The target is a Cro/Cl family transcriptional regulator from Pseudomonadota.

Target sequence: MNLLEYMKPLSREELEDFAARCKTSAGQIKQVAYGHRRASAALAIDIDRETKGAVSCDQLRPDIDWAYLRSRQPSAA

Starting antibody Fv, with heavy (HC) and light (LC) chains each numbered sequentially: VH: QVQLVQSGAEVKKPGASVKVSCKASGYTFTDNYIHWVRQAPGQGLEWMGYIDPEIDAAKYNEKFKGKATMTSDTSASTAYMELSSLRSDDTAVYYCARVDDTDDDRRVYWGQGTTVTVSS VL: DIVMTQSPSTLSASVGDRVTITCKASQSIHDVLAWYQQKPGKAPKLLISDADNLASGVPSRFSGSGSGTEFTLTISSLQPDDFATYFCQQEYQLPWTFGQGTKLEIK

Predicted structure:
Amino acid sequence: MNLLEYMKPLSREELEDFAARCKTSAGQIKQVAYGHRRASAALAIDIDRETKGAVSCDQLRPDIDWAYLRSRQPSAA
Amino acid sequence: QVQLVQSGAEVKKPGASVKVSCKASGYTFTDNYIHWVRQAPGQGLEWMGYIDPEIDAAKYNEKFKGKATMTSDTSASTAYMELSSLRSDDTAVYYCARVDDTDDDRRVYWGQGTTVTVSS
Amino acid sequence: DIVMTQSPSTLSASVGDRVTITCKASQSIHDVLAWYQQKPGKAPKLLISDADNLASGVPSRFSGSGSGTEFTLTISSLQPDDFATYFCQQEYQLPWTFGQGTKLEIK
């Protein structure tokens, strides 16, 4: 599922709520979803988490080596 | 005020190359993709791809892979599209565009177009 | 690729007429469809986004409807400034694709 497919069924209130959980605005979500702006790595992770993996960070940022990051288990911060 | 200003018209022979520029102003250049769209004479519009100016990386319509190369220069706030191995069917007007989408409004900013003519 | 098919290709009409242009997508695009107006020698101008969302500064005589695979652009009372070519565009899936256009001519 891509971000556009995820976003379109949402009401305006639901979209604003989703964007707030991703620490951004509904406008920024729309810009990324419609393919007019690149998601930051942080936003890609937030979207992946808040969609429970339905919209993956791999899809949003294919330039980032997520497989490498997943293969490394970081120590507690 | 957002503005996209393109380079002037070009007349080329088959086999040559051309590089079209699109200079952006009125916004932070790296904030949005720059799209390229062509229109052959008397024809409809074709999306060619976009450049992500933050990382200087392009996404191409498969039809134009190998024909078009999209790049950017952030120090000049300018996007470029180079067309290689020109043929007569590459004759078209080439537009750059920026889309700004908000909660309540979408705006599309177009360059004025660059006419590329390929003839013997 | 998602193919966008417009009808009619050419439409002759008079000032004051109600006109309707149809756009069909080869697969569902939800409501992710834009309508553009283009006059000779000019870049396209956005009229409608998301099938029915009128762009800022566009006269209210323009309206859009539809979802899924069938979409309509309507001009309720044609004005002299409206004689142009109209395109639909889907932004649901890359590559973004346009309809072949509808030329609206003065009768």

Every structure and binding effect described here is computed, not measured.

## Trial 1

The edits are HC D31E and HC I55L. The aspartate's backbone hydrogen-bonds to target Arg37, and the isoleucine rests against target Arg38. One would expect this variant to bind more tightly than the start, and it becomes the baseline. HC Glu31 adds packing against Arg37 and HC Leu55 also reaches target Asp63, so either may help.

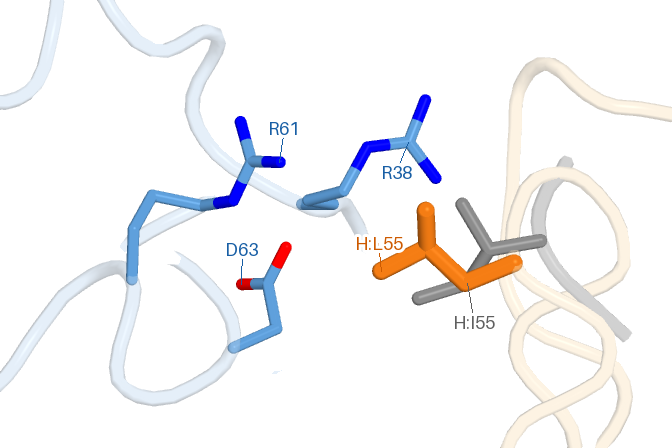
HC I55L beside target Arg38, Arg61 and Asp63, with the old side chain gray, the new orange and the target blue. Dashes in these pictures mark polar contacts in a single prediction; the text follows the consensus of the predictions, so the two can differ.

## Trial 2

HC Y33S replaces a ring spanning target Gly35 to Arg38, and LC D31N neutralizes a salt-bridge partner of target Lys8. With these edits, predicted affinity falls. HC Ser33 only hydrogen-bonds to the target His36 backbone, and LC Asn31 grazes Lys8. Lost packing and charge pairing are both plausible causes.

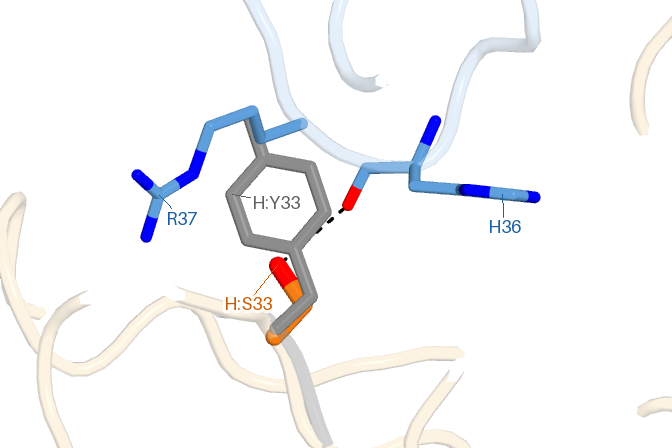
HC Y33S near target His36 and Arg37, with the old binder overlaid on the new pose.

## Trial 3

HC D52Y and LC D50E alter aspartates salt-bridged to target Arg38 and Lys8, respectively. Provided both are present, the binder's hold is predicted to loosen. LC Glu50 adds a bridge to target Lys30, while HC Tyr52 hydrogen-bonds to Arg38 but cannot pair with its charge, possibly the costlier change.

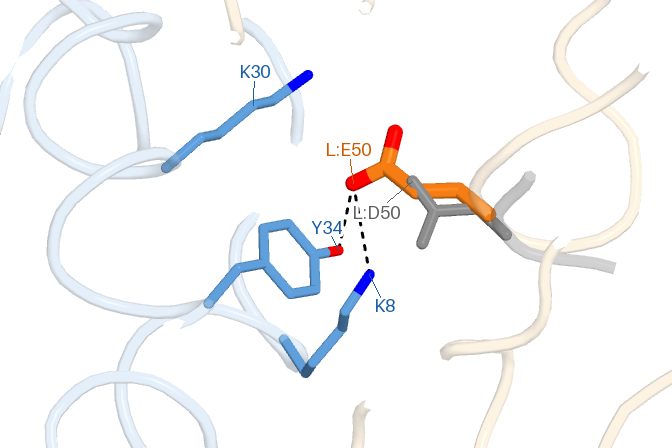
LC D50E with target Lys8, Lys30 and Tyr34.

## Trial 4

Consider HC D103E and LC H30I. The aspartate touches target Ala26, Gly27 and Lys30 and lies near target Glu16, while the histidine has no stable contact. Computed affinity is raised, and both edits join the baseline. HC Glu103 keeps only its backbone bond to Lys30, and LC Ile30 finds no lasting partner. Less repulsion from Glu16 may help, as may a restored salt bridge between HC Glu54 and target Arg38.

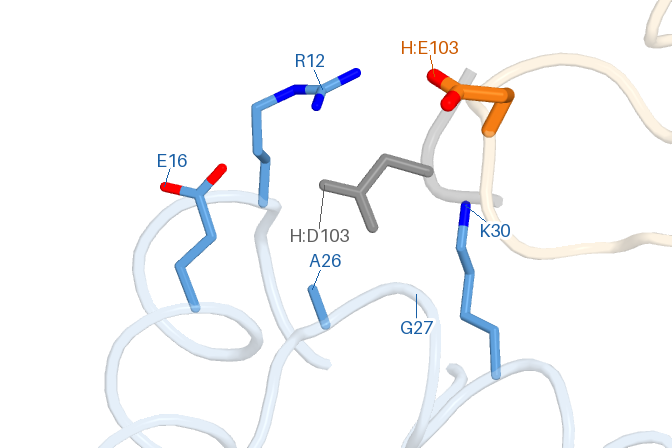
HC D103E with target Glu16, Ala26, Gly27 and Lys30.

## Trial 5

HC Y33N and LC W96L remove two aromatic side chains that lie against target His36. Modelling suggests much poorer binding. HC Asn33 reaches only target Gly35 and His36, and LC Leu96 loses steady contact. The target histidine probably benefits from its aromatic surroundings.

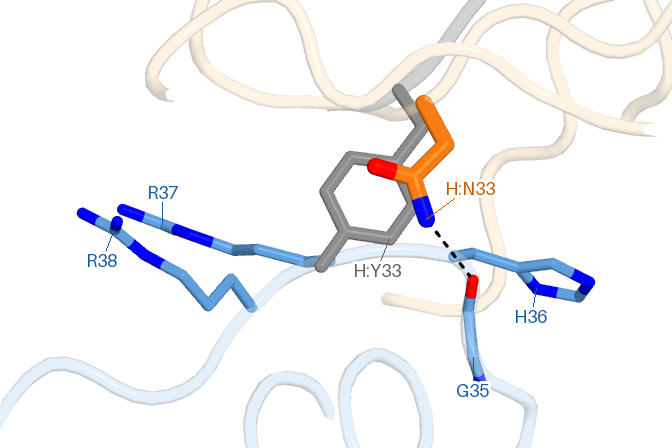
HC Y33N with target Gly35 to Arg38.

## Trial 6

HC L55V shortens a side chain on target Arg38, and LC V32S replaces one on target Leu4 and Tyr34. One would expect weaker binding than the baseline. HC Val55 scarcely reaches Arg38, and LC Ser32 hydrogen-bonds to target Lys8, apparently too little to repay the lost nonpolar contact.

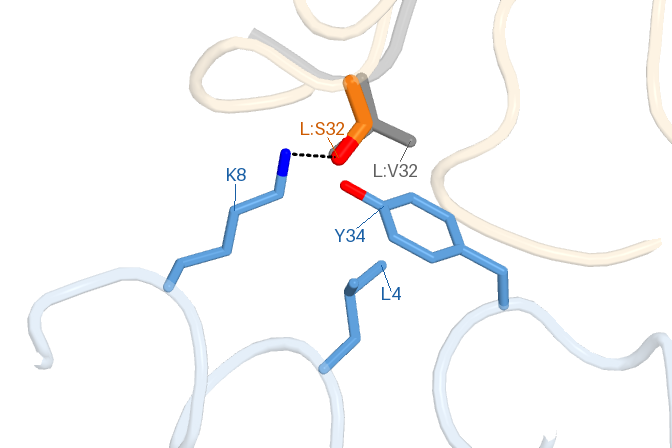
LC V32S with target Leu4, Lys8 and Tyr34.

## Trial 7

HC D52P replaces the acid paired with target Arg38, and HC R106G an arginine that brushes target Tyr34. So modified, the binder's predicted affinity falls sharply. The complex cannot be modelled reliably, so contacts offer no explanation, though proline and glycine might disturb the loops.

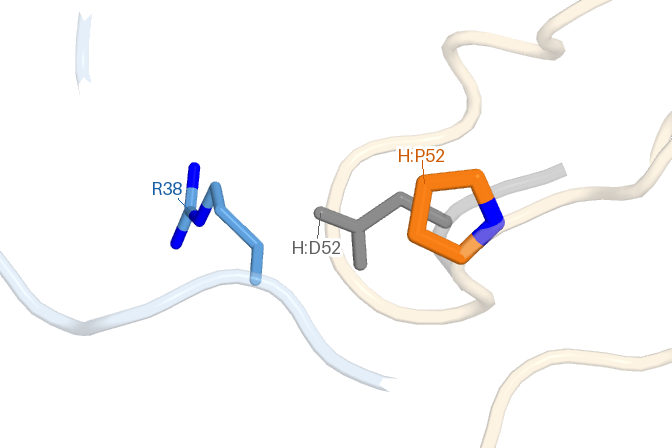
HC D52P with target Arg38.

## Trial 8

HC D101I replaces an aspartate touching target Lys30, Gln31, Tyr34 and His36. HC E103D reverts a glutamate whose backbone bonds to Lys30. With both present, the modelled hold tightens, and this becomes the baseline. HC Ile101 packs against all four residues, and HC Asp103 regains a hydrogen bond to the target Gly27 backbone. The patch's rings and methylene groups plausibly suit a nonpolar partner, though neither edit is tested alone.

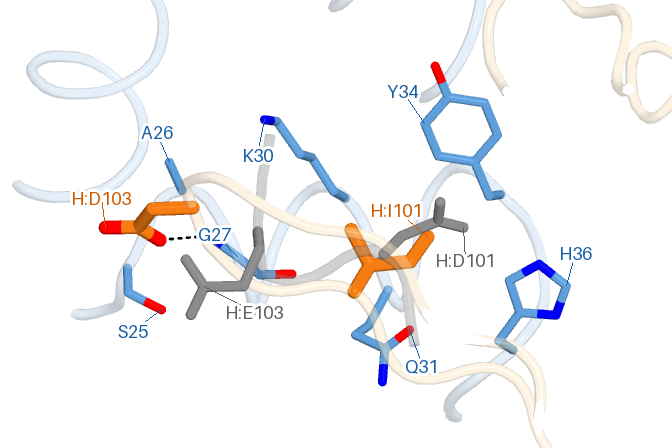
HC D101I and HC E103D with target Gly27, Lys30, Gln31, Tyr34 and His36.

## Trial 9

Consider HC V99Y and HC I101Y, at two positions that contact target Gln31 and His36. Relative to the baseline, predicted affinity is lowered. Both tyrosines meet His36, but it loses hydrogen bonds to HC His35 and LC Glu91, and HC Tyr101 misses target Lys30. The rings may crowd this site.

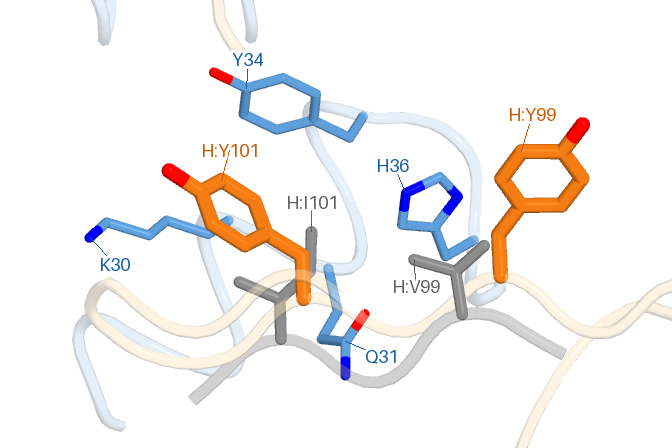
HC V99Y and HC I101Y with target Lys30, Gln31, Tyr34 and His36.

## Trial 10

HC I101G removes the side chain lying across target Lys30, Gln31, Tyr34 and His36. HC D103H replaces an aspartate bonded to target Gly27 and Lys30. The calculation suggests poorer binding. HC Gly101 keeps only its backbone bond to Gln31, and HC His103 skims Lys30, so either loss could be responsible.

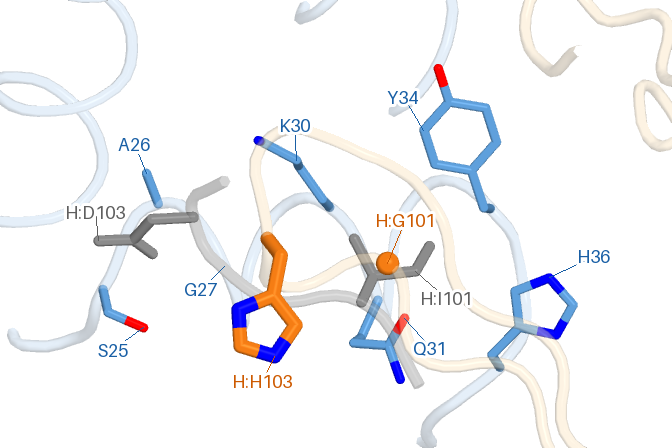
HC I101G and HC D103H with target Gly27, Lys30, Gln31, Tyr34 and His36.

## Trial 11

HC E31D reverts a residue whose backbone bonds to target Arg37, and HC Y33F removes the hydroxyl from the ring spanning target Gly35 to Arg38. One would expect about equally tight binding, and the baseline stays. HC Asp31 keeps its bond. HC Phe33 keeps the packing but loses a hydrogen bond to the Arg38 backbone, suggesting that the ring matters more than the hydroxyl.

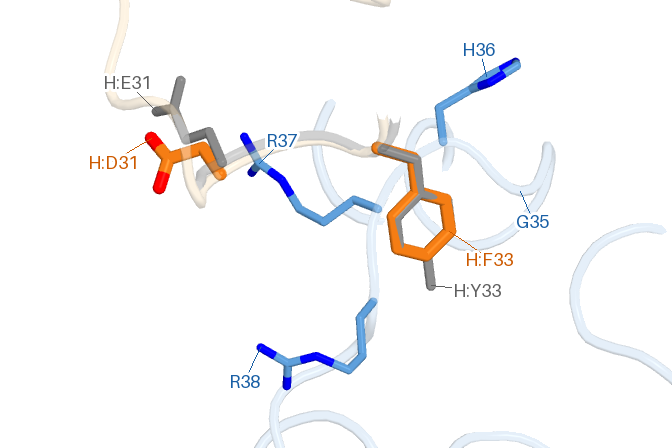
HC Y33F and HC E31D with target Gly35 to Arg38.

## Trial 12

HC E31L and HC D52S replace acids that engage target Arg37 by a backbone bond and target Arg38 by a salt bridge, respectively. Through these edits, computed affinity drops. HC Leu31 merely packs against Arg37, and HC Ser52 makes no stable contact. HC Glu54 takes up a bridge to Arg38, apparently without making up the difference.

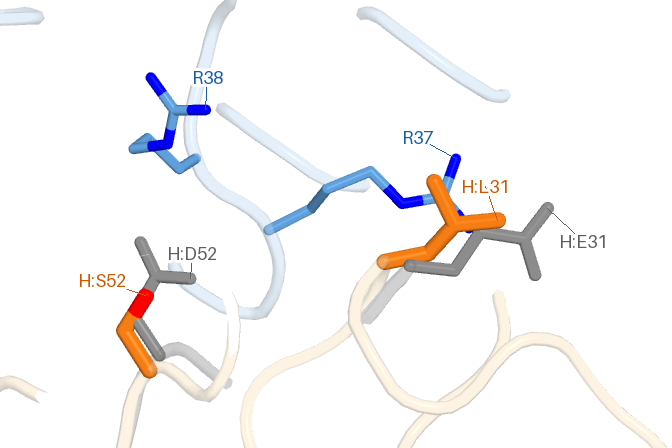
HC E31L and HC D52S with target Arg37 and Arg38.

## Trial 13

HC D52W replaces the charge partner of target Arg38, and HC D100L an aspartate just within reach of target Gln31. Given both, the hold is expected to loosen. HC Trp52 lies against target Arg38 and Asp63, while HC Leu100 stays peripheral. HC Glu54 gains a bridge to Arg38, but it and HC Leu55 stop packing there, perhaps displaced by the bulky ring.

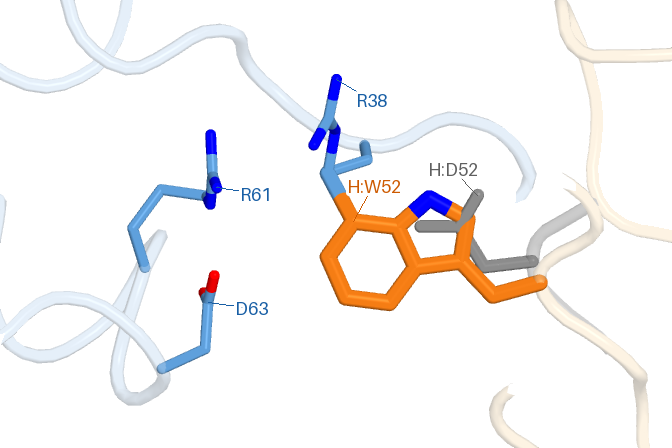
HC D52W with target Arg38, Arg61 and Asp63.

## Trial 14

Take HC Y33L, at the ring along target Gly35 to Arg38, with HC D100S, at a marginal contact with target Gln31. Modelled affinity is greatly lowered. HC Leu33 holds only target His36, and HC Ser100 remains marginal. Leucine probably cannot cover this loop as a flat ring does.

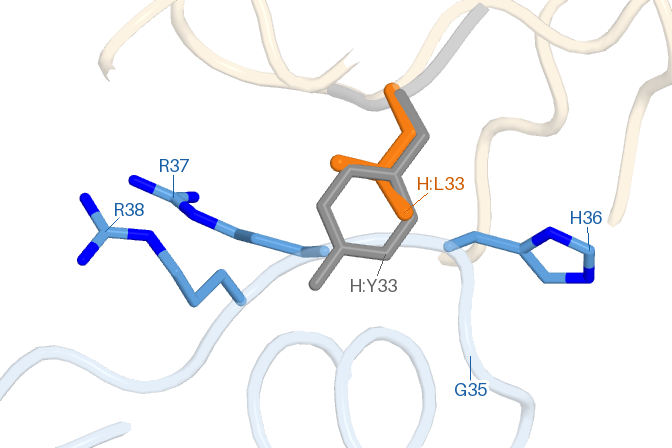
HC Y33L with target Gly35 to Arg38.

## Trial 15

HC Y33W and HC V99I enlarge two residues that sit against target His36. The prediction points to far poorer binding. Both keep most contacts, although HC Trp33 lacks the bond to the target Arg38 backbone and LC Trp96 leaves target Gly35. These small losses do not explain so large a drop, and crowding is only a guess.

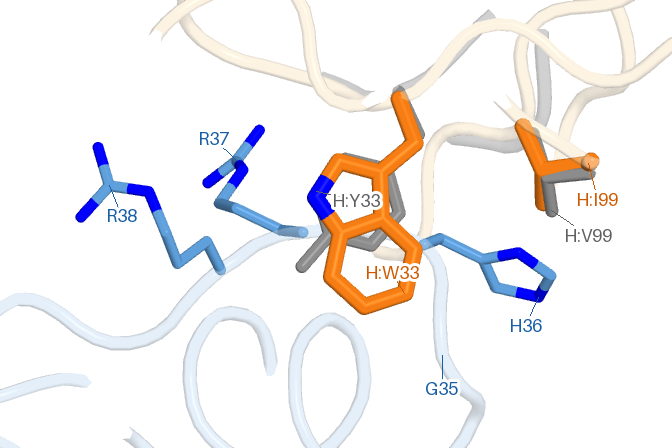
HC Y33W and HC V99I with target Gly35 to Arg38.

## Trial 16

HC Y33K replaces the ring on target Gly35 to Arg38, and LC D50T an aspartate bonded to target Lys8 and Tyr34. One would expect far weaker binding than the baseline. HC Lys33 loses target Arg37 and Arg38, and LC Thr50 hardly reaches either former partner. Adding a positive charge while removing a negative one probably suits this basic surface poorly.

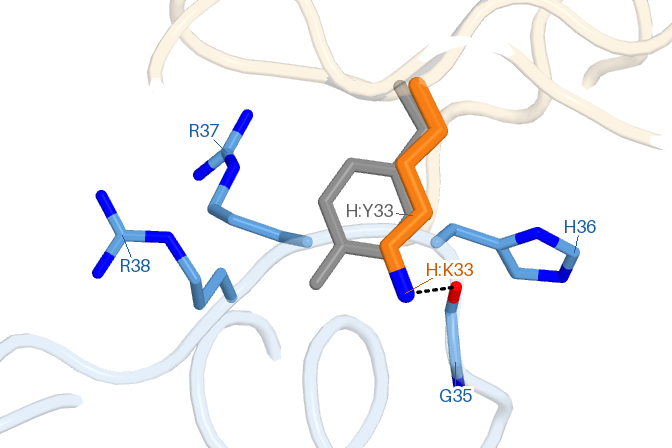
HC Y33K with target Gly35 to Arg38.

## Trial 17

HC D100T changes a residue grazing target Gln31, and LC V32I one nestled against target Leu4, Lys8 and Tyr34. With this pair, predicted affinity declines. Both new residues keep the same partners, leaving the cause unclear. Hydrogen bonds lost from HC Asn32 to target Arg37 and from HC Val99 to Gln31 may contribute.

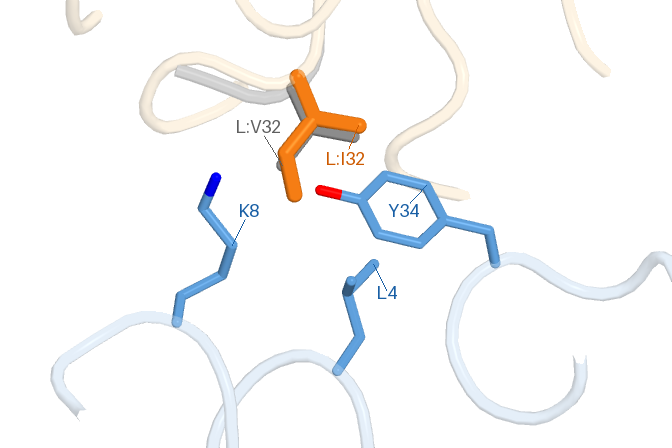
LC V32I with target Leu4, Lys8 and Tyr34.

## Trial 18

HC D52W replaces the aspartate bridged to target Arg38, and HC V99I the valine contacting target Gln31 and His36. When both are present, the computed hold loosens greatly. HC Trp52 meets Arg38 without a salt bridge, and HC Ile99 loses the backbone bond to Gln31. Both variants carrying HC V99I fare very poorly, hinting at little spare room there, though the edit is never isolated.

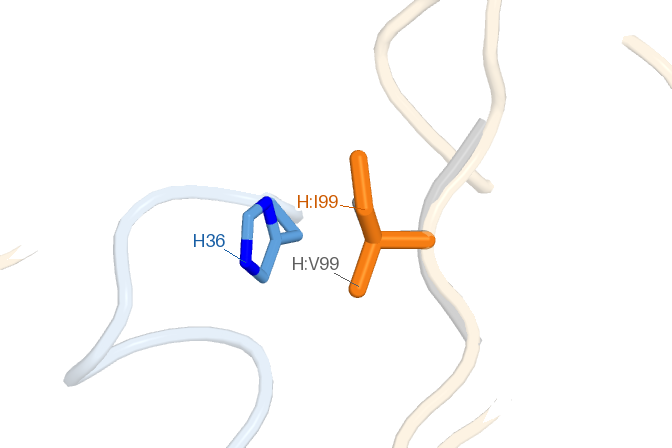
HC V99I with target His36.

## Final design

The best design is the baseline from trial 8, predicted to bind far more tightly than the start. It carries HC D31E, HC I55L, HC D101I and LC H30I, whose isoleucine now lies against target Lys8. HC position 103 is back to aspartate.

Final sequence: VH: QVQLVQSGAEVKKPGASVKVSCKASGYTFTENYIHWVRQAPGQGLEWMGYIDPELDAAKYNEKFKGKATMTSDTSASTAYMELSSLRSDDTAVYYCARVDITDDDRRVYWGQGTTVTVSS VL: DIVMTQSPSTLSASVGDRVTITCKASQSIIDVLAWYQQKPGKAPKLLISDADNLASGVPSRFSGSGSGTEFTLTISSLQPDDFATYFCQQEYQLPWTFGQGTKLEIK

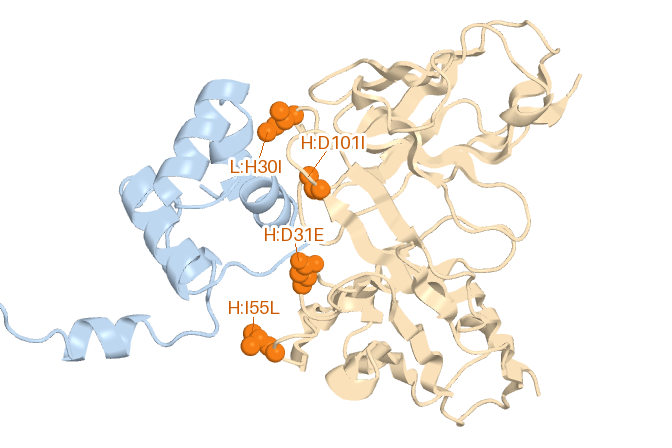
The final complex, with the target pale blue, the binder pale orange and side chains that differ from the start as orange spheres.

## What the target wants

Because edits come in pairs, preferences at single positions are inferences. The predictions favor tyrosine or phenylalanine at HC 33, covering target Gly35 to Arg38, with compact HC Val99, nonpolar HC Ile101 and aromatic LC Trp96 around target His36. They also favor acids facing basic residues: HC Asp52 at target Arg38, and LC Asp31 and LC Asp50 at target Lys8. HC Leu55 and LC Val32 supply nonpolar packing beside those salt bridges.

They disfavor neutralizing these acids, putting a nonaromatic residue or possibly tryptophan at HC 33, enlarging HC Val99, and moving HC 101 far from isoleucine in size.